A nanobody against the flagellar brake protein YcgR

The site on YcgR from Thauera aminoaromatica posed a mixed chemical problem. Nonpolar side chains on its strands lay beside loops bearing arginine, aspartate and proline, so a binder had to cover greasy surface while leaving charged groups with either a partner or access to water. The binder was a 121-residue nanobody (VHH).

Target sequence: MAELSTPSPASPAPLDGGRGDELEKFTLRGARQILQLLQDLITHRGLITAHTGGGHSFMTAVLKVDEERGRVVLDPSPDPQANRRALAAPRLTCVTQLDGIRIQFPLVGLGEGQDKGRPALFAPLPAEMLRLQRREFYRLQVPLAHELSCLLKAEDLARKPVEVSARVIDIGAGGVAVVVPTGAAEFVIGGTLPACRLALPDGEPIELDLEVRNLNRQTQRNGTEQLRVGLRFAALPRAADTRIQRYIFKTERALNAKARGGL

Starting nanobody: QVQLVESGGGMVQPGGSLRLSCAASGFTFRSHAMSWVRRAPGKGPEWVSLISPIGGAKDYADSVKGRFTISRDNAKNTLYLQMNSLKPEDTALYYCARDLDLWWSGKFDIWGQGTQVTVSS

Predicted complex (target, then binder):
Amino acid sequence: MAELSTPSPASPAPLDGGRGDELEKFTLRGARQILQLLQDLITHRGLITAHTGGGHSFMTAVLKVDEERGRVVLDPSPDPQANRRALAAPRLTCVTQLDGIRIQFPLVGLGEGQDKGRPALFAPLPAEMLRLQRREFYRLQVPLAHELSCLLKAEDLARKPVEVSARVIDIGAGGVAVVVPTGAAEFVIGGTLPACRLALPDGEPIELDLEVRNLNRQTQRNGTEQLRVGLRFAALPRAADTRIQRYIFKTERALNAKARGGL
Amino acid sequence: QVQLVESGGGMVQPGGSLRLSCAASGFTFRSHAMSWVRRAPGKGPEWVSLISPIGGAKDYADSVKGRFTISRDNAKNTLYLQMNSLKPEDTALYYCARDLDLWWSGKFDIWGQGTQVTVSS
Repeated sequence: MAELSTPSPASPAPLDGGRGDELEKFTLRGARQILQLLQDLITHRGLITAHTGGGHSFMTAVLKVDEERGRVVLDPSPDPQANRRALAAPRLTCVTQLDGIRIQFPLVGLGEGQDKGRPALFAPLPAEMLRLQRREFYRLQVPLAHELSCLLKAEDLARKPVEVSARVIDIGAGGVAVVVPTGAAEFVIGGTLPACRLALPDGEPIELDLEVRNLNRQTQRNGTEQLRVGLRFAALPRAADTRIQRYIFKTERALNAKARGGL
Repeated sequence: QVQLVESGGGMVQPGGSLRLSCAASGFTFRSHAMSWVRRAPGKGPEWVSLISPIGGAKDYADSVKGRFTISRDNAKNTLYLQMNSLKPEDTALYYCARDLDLWWSGKFDIWGQGTQVTVSS
């Protein structure tokens, strides 16, 4: 579940497709909800990053909604190449933030034209909009001094049970990312690790089931190899969720206090 | 606290060029459409040019088309007007103006102090 997410307008990458099914419960599909959210973006002058694929994107804004024609009107890019890529793309993935809430939506069928005699881009209203509160996408980078760990109940190459104590490097509402030495255990994407134990500072370890979502081999500066394992919480009890959120809040507050005081 | 400060005006001969700048502060510059408006001696204000918030849509008064180019640098919160092939009738006080609407409404809520452009032999 390791995902780099920056909620600022300057670097909003789309939440990747590996998390699409997890986000369905935050997806708006009602016409009135979509129109209201688009109107909120217009009213708050929200700037949007429109991703055209191939690592390309451009800045835009929803200038208005034409309800009569069922279309949004977008500000074109000053870069003609960006406009050509946008018009050629099968869809745009639009990402923005409104008062700390992350908003993501697709636009298909983009065309160019004029609004009141001036150039603009047009697309049909999106069929869906993703609306996430910060807790639903935020990942805290765990300070090294906290030494958070997760005991993983996994298997070795011979399919024999092993327990691996893994350092937690980030944590969010949906999971953790951990590091283990290469070869410490065999991990399979989609595999379930039952009865793992997450150690938080404020009490007994939390017992939880984890699902392996991604694996990244990493080489440290000293040449040591390790495996970064992204783990999703399979079914998180409410009490465990509360403890995780309390840890995240307290740690972030402490980090933010240091940043404000350092200025 | 919202402020627009124009600069770059001066005296120039007919056929000459000038580049006007407008420094914006105290608001999110990249979220607003911006215009240049000029006031010639003894005349009312005349809209000259506009640029959309992202900068992809531009428009000009007929009297300046092909000679003037509006642009903006949203990283530096600065609006520009490149004026080429200047004529004596371009003599005016040039103002940077913020449009009230996200798109162009033609109503402006914040103005700068203006910068004088004088085109004479």

Residues were numbered sequentially along each chain, not by an antibody scheme. In the starting model, the nanobody's CDR1 loop lay against target Arg45 and Leu47, CDR2 reached Met59, Thr60, Asp75, Arg118 and Pro119, and CDR3 met Arg45, Leu63 and Arg118. All structures and changes in binding were computed, and none was checked by experiment. Each variant was built on the best design so far, called the reference, and compared with it.

Variant 1. Arg30Met and Ala57Asn were made together. Binder Arg30, in CDR1, had rested on target Leu47, and Ala57, in CDR2, on target Pro119. The predicted effect of the pair was weaker binding, and the reference stood. The variant could not be placed reliably on the target, so its contacts offered no explanation, and neither swap could be blamed alone.

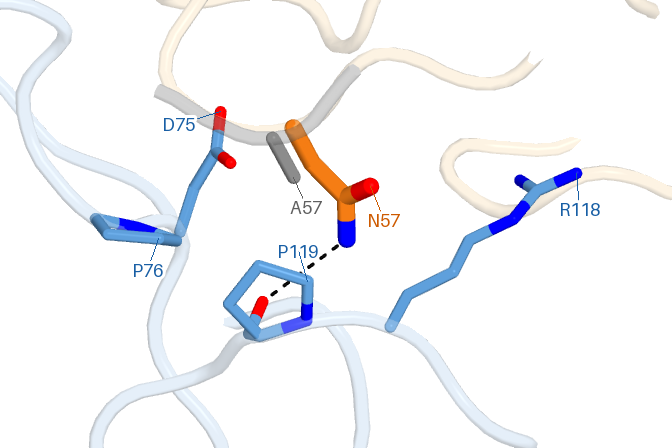
Ala57Asn beside target Asp75, Pro76, Arg118 and Pro119, with the old side chain in gray, the new one in orange and target residues in blue. Only one of the repeated predictions is pictured each time, with dashes for its possible hydrogen bonds; the text goes by what most predictions agree on, which may be fewer bonds.

Variant 2. Gly55Arg and Gly56Tyr replaced adjacent CDR2 glycines. Both had lightly brushed target Asp75 and Pro78, and Gly56 had also skirted Pro76 and Ser77. The pair was entered as a predicted regression from the reference and was dropped. No dependable binding geometry emerged. Large side chains may have crowded the target loop or reshaped CDR2, though their separate effects were unknown.

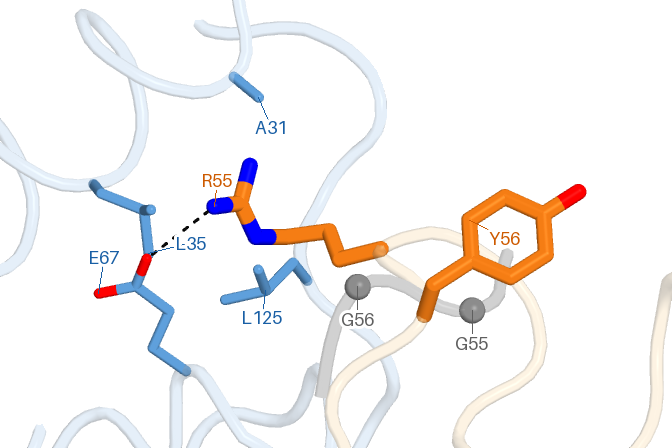
Gly55Arg and Gly56Tyr, with the old binder laid onto the new pose and target Ala31, Leu35, Glu67 and Leu125 drawn.

Variant 3. His32Tyr in CDR1 was combined with Ala57Ser in CDR2. The histidine had lain against target Arg45, and the alanine against target Pro119. The computed verdict on binding was favorable, and both swaps passed into the reference. Tyr32 still lay against Arg45, while Ser57 kept the Pro119 contact and added a hydrogen bond to its backbone. Binder Trp104 also picked up target Lys116. A small hydroxyl finding a backbone partner was a plausible gain, as was a broader ring beside arginine, but the credit could not be divided.

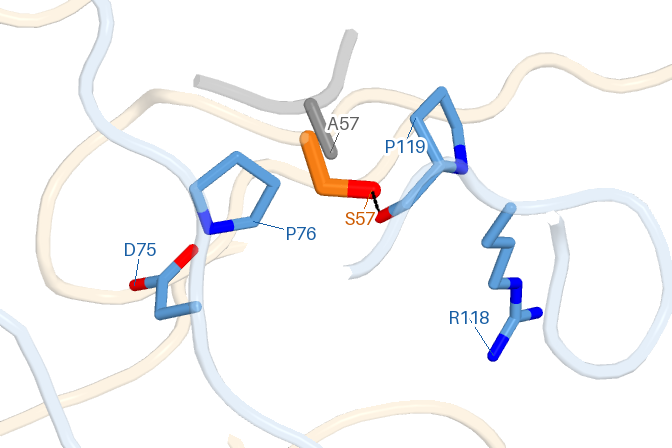
Ala57Ser with target Asp75, Pro76, Arg118 and Pro119.

Variant 4. Tyr32His restored histidine at the position facing target Arg45, and Gly55Ser added a small side chain where glycine had grazed target Asp75 and Pro78. Together they were expected to weaken binding greatly, and neither was kept. The modelled complex was too uncertain to interpret. Because the starting design had formed an interface with His32, some suspicion fell on Ser55, although this pair did not isolate it.

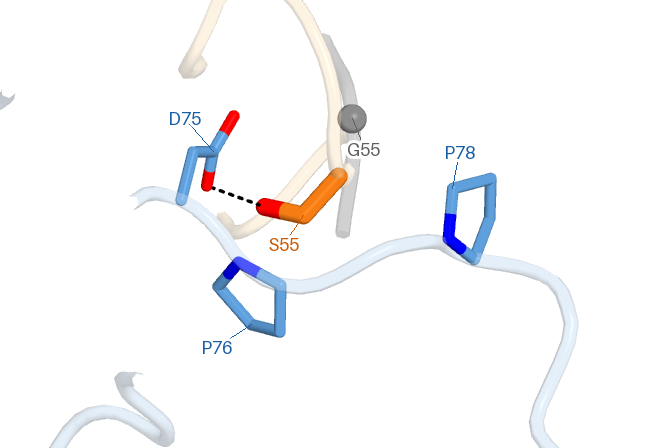
Gly55Ser with target Asp75, Pro76 and Pro78.

Variant 5. Ser31Thr added a methyl group to a CDR1 residue that sat against target Arg45. The threonine form was predicted to perform slightly better than the reference and replaced it. Thr31 stayed against Arg45, hydrogen-bonded to it through the binder backbone, and also reached target Leu47. Binder Trp104 lost its contact with target Lys116. The small gain probably reflected a little more nonpolar surface against the leucine.

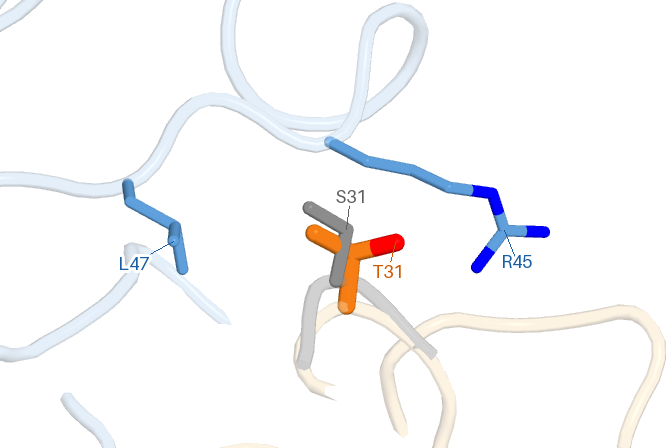
Ser31Thr with target Arg45 and Leu47.

Variant 6. Gly55Met changed only the CDR2 glycine at the edge of target Asp75 and Pro78. The predicted effect was much weaker binding, so glycine stayed. No trustworthy pose was obtained. Since glycine had made so little contact, its value probably lay in taking up no room or in permitting a backbone turn that other residues resist. Either reading also fitted the paired variants with arginine or serine here.

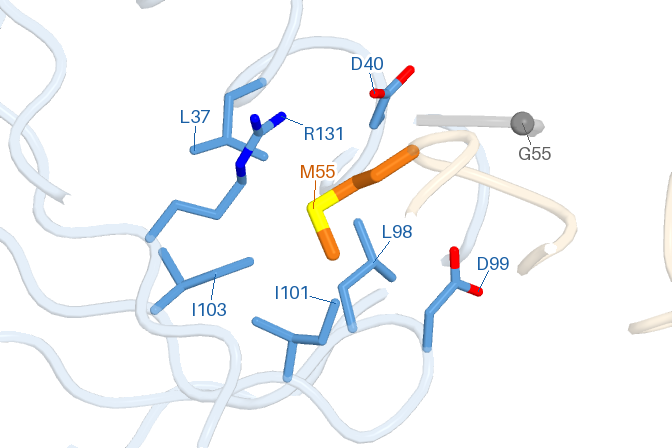
Gly55Met, with the old binder laid onto the new pose and target residues including Leu37, Asp40, Leu98 and Ile101 drawn.

Variant 7. Pro53Ala removed the ring of a CDR2 proline that had only marginal contact with target Leu63 and Asp75. The entry was a large computed regression, and the reference was unchanged. The alanine form had no well-defined placement. Proline restricts its own backbone, so it may have held CDR2 in the shape that presented neighboring binder Ser52 and Ile54 to the target.

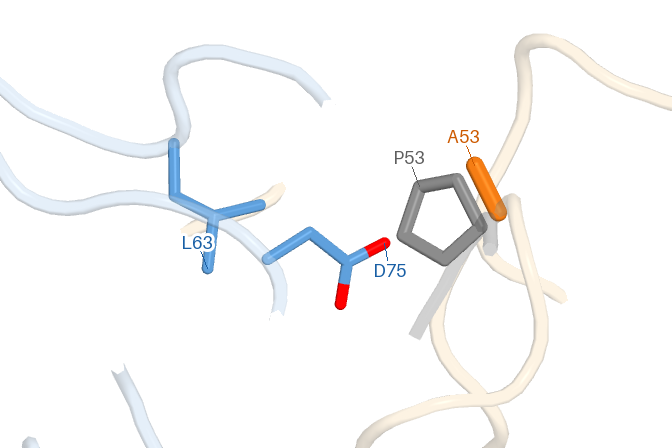
Pro53Ala with target Leu63 and Asp75.

Variant 8. Leu50Ile moved the branch point of a CDR2 side chain that, in this reference, only just reached target Arg118. The modelled binding verdict was neutral, and leucine was retained. Ile50 made equally little contact. Elsewhere, binder Trp103 gained a backbone hydrogen bond to Arg118 but lost its bond and packing with target Asp115, while binder Trp104 settled against target Leu63 and Lys64. These shifts may have cancelled, and an isomer of leucine offered no extra reach.

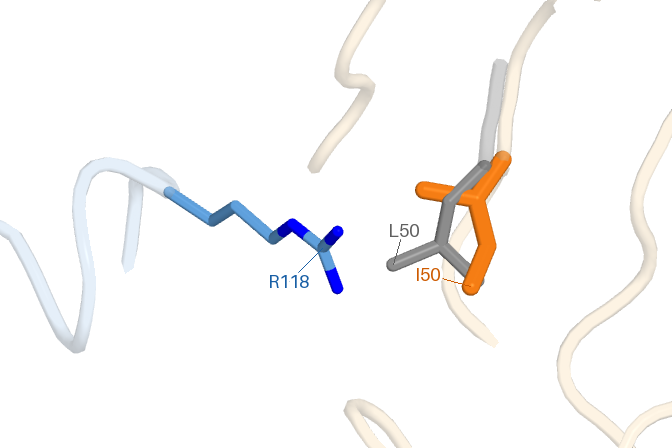
Leu50Ile with target Arg118.

Variant 9. Leu50Tyr put an aromatic ring in place of the same leucine on the fringe of target Arg118. The swap was expected to improve binding greatly and was carried forward. Tyr50 packed against Arg118, although binder Thr31 lost its backbone hydrogen bond to target Arg45 and binder Ser57 no longer packed against target Pro119. Aromatic rings pair well with arginine's flat, charged end and its aliphatic stem, and tyrosine probably spanned a gap that leucine and isoleucine had left open.

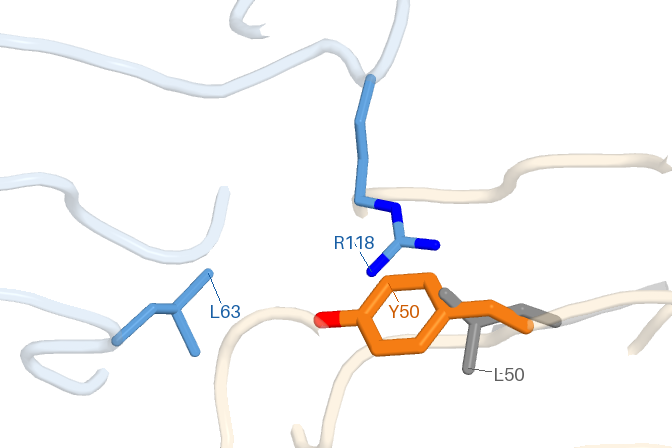
Leu50Tyr with target Leu63 and Arg118.

Variant 10. Trp103Tyr altered a CDR3 residue that had nestled among target Leu63, Lys64, Val73, Asp115, Arg118 and Ala120 and hydrogen-bonded to Asp115. In the prediction, the tyrosine form performed far worse than the reference and was set aside. Tyr103 still met Leu63, Lys64 and Asp115, bonded to both the side chain and backbone of Asp115, and bonded through its own backbone to Arg118. However, packing with Val73, Arg118 and Ala120 disappeared, as did that between binder Pro53 and target Leu63. Added hydrogen bonds apparently could not replace the broad surface of the indole.

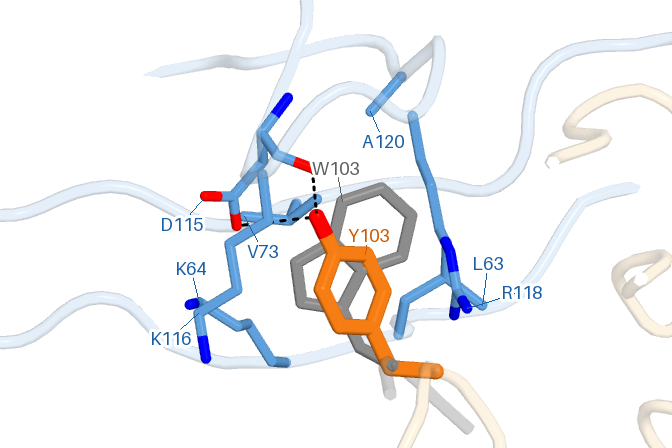
Trp103Tyr with target Leu63, Lys64, Val73, Asp115, Lys116, Arg118 and Ala120.

Variant 11. Ile54Thr changed a CDR2 residue that had covered target Met59, Thr60 and Asp75, with its backbone hydrogen-bonded to Asp75. Binding was computed to become much weaker, and the swap was discarded. There was no reliable complex to inspect. Threonine kept isoleucine's branching but was smaller and polar, which suggested that this patch needed nonpolar bulk.

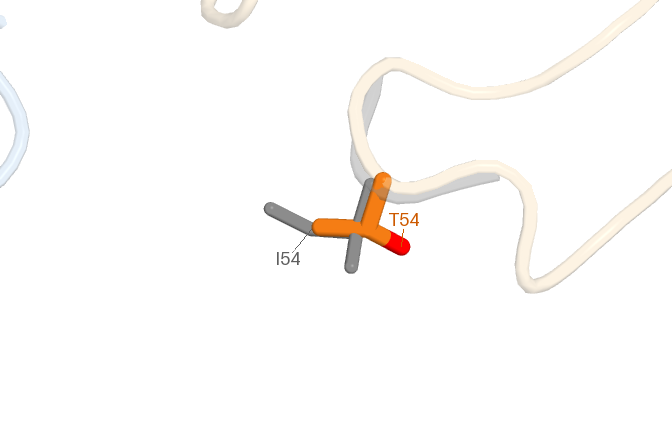
Ile54Thr, with the old binder laid onto the new pose and no target residue near enough to be drawn.

Variant 12. Pro53Asn placed a polar amide where the CDR2 proline by then rested on target Leu63. It went down as a large predicted step back from the reference, and proline remained. The binder's position was uncertain. As with alanine, loss of the ring's constraint was a likely cause, and an amide would also have been a poor partner for leucine.

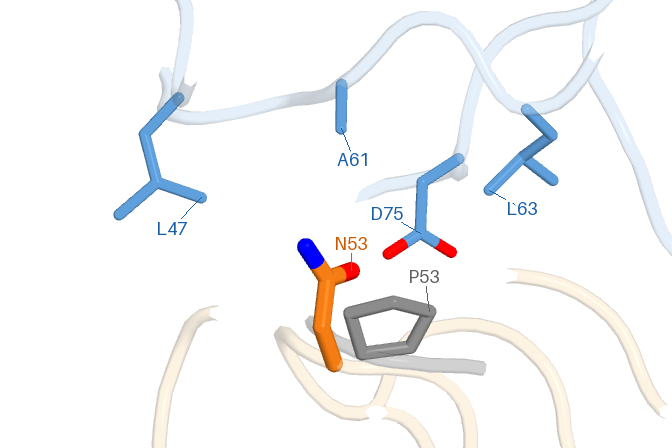
Pro53Asn with target Leu47, Ala61, Leu63 and Asp75.

Variant 13. Ile54Leu reshaped the side chain lying on target Met59, Thr60 and Asp75 without changing its size. The predicted verdict was favorable, and this variant became the reference. Leu54 kept Met59, Thr60 and the backbone hydrogen bond to Asp75, but packed against target Leu47 in place of the aspartate. A backbone hydrogen bond between binder Gly56 and target Pro76 was lost. Unlike threonine, leucine preserved the hydrocarbon bulk, and it seemed to direct that bulk toward a more suitable, nonpolar neighbor.

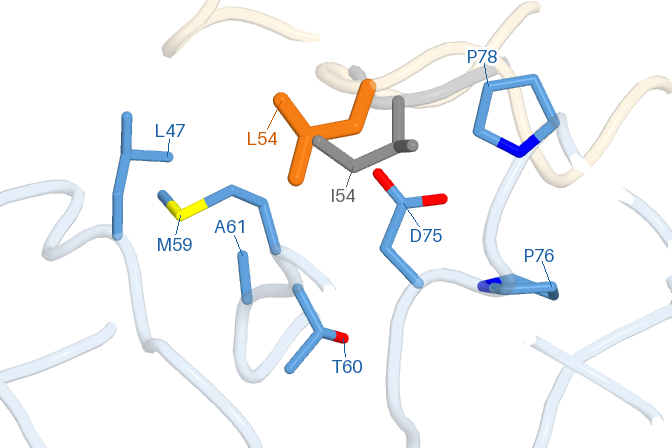
Ile54Leu with target Leu47, Met59, Thr60, Ala61, Asp75, Pro76 and Pro78.

Variant 14. Trp104Asn exchanged a CDR3 indole, then in glancing contact with target Arg118, for a small amide. It was expected to leave binding about as it was, and it was not adopted. Asn104 only skimmed target Lys64 and Arg118. Binder Thr28 gained contact with target Pro7 and binder Ser105 hydrogen-bonded to Arg118, while binder Trp103 lost its packing with target Asp115. The side chain at 104 probably contributed little, though the new contacts could have masked a loss.

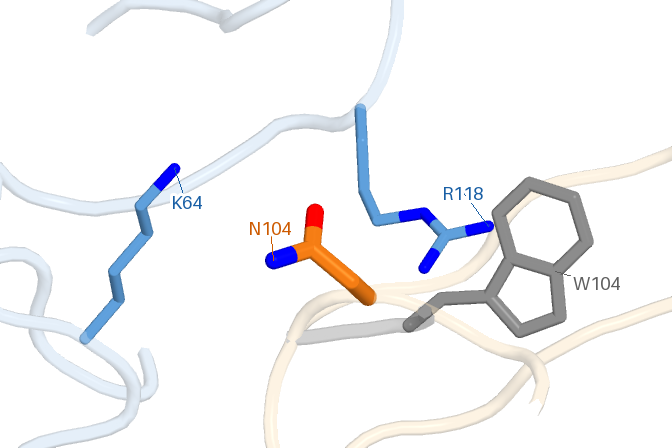
Trp104Asn with target Lys64 and Arg118.

Variant 15. Pro53Phe and Trp103Leu changed two binder residues that both met target Leu63. The tryptophan had also engaged target Lys64, Val73, Asp115, Arg118 and Ala120. This form was modelled to perform far worse than the reference and was rejected. No credible pose was available, and the swaps could not be separated. The result agreed with the earlier single swaps that had removed either the proline ring or the indole.

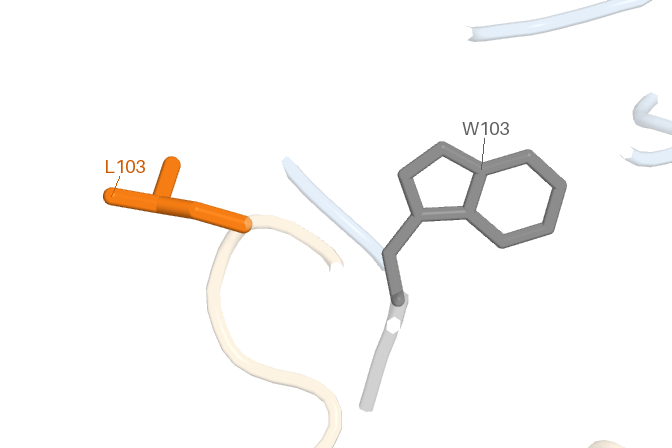
Trp103Leu, with the old binder laid onto the new pose and no target residue within drawing range.

The best design overall was variant 13, which carried Ser31Thr, His32Tyr, Leu50Tyr, Ile54Leu and Ala57Ser. It was predicted to bind far better than the starting nanobody, and its interface was modelled with confidence.

Final nanobody: QVQLVESGGGMVQPGGSLRLSCAASGFTFRTYAMSWVRRAPGKGPEWVSYISPLGGSKDYADSVKGRFTISRDNAKNTLYLQMNSLKPEDTALYYCARDLDLWWSGKFDIWGQGTQVTVSS

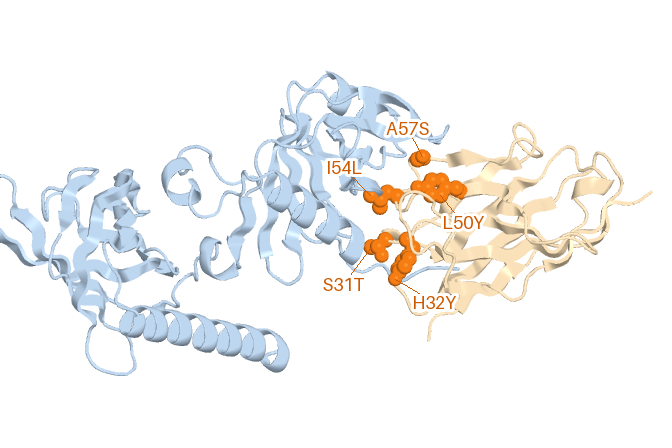
The whole final complex, with the target in pale blue, the binder in pale orange and side chains that differ from the start as orange spheres.

Taken together, the predictions favored large aromatic side chains around target Arg118. Binder Trp103 spread across the patch formed by target Leu63, Val73 and Ala120 while bonding to Asp115, and binder Tyr50 lay against Arg118, which also formed a salt bridge with binder Asp59. In CDR2 they favored proline at 53, glycine at 55 and a bulky aliphatic residue at 54, where leucine did best against target Leu47, Met59 and Thr60. Small binder residues supplied hydrogen bonds nearby, Ser52 and the Gly56 backbone to target Asp75, and Ser57 to the backbone of target Pro119. Binder Arg30, Thr31 and Tyr32 covered target Leu47 and Arg45, supported by the Leu100 backbone bonding to Arg45 and by Leu102 on target Ile42 and Leu63. The benefit of Tyr32 and Ser57 was seen only as a pair.

The predictions argued against replacing binder Pro53, adding a side chain at 55, making 54 small and polar, or shrinking Trp103, even in exchange for hydrogen bonds. Light contact alone did not mark a position as free to change: position 104 tolerated asparagine and position 50 gained from a longer aromatic side chain, but the proline and glycine that probably shaped CDR2 were best left in place.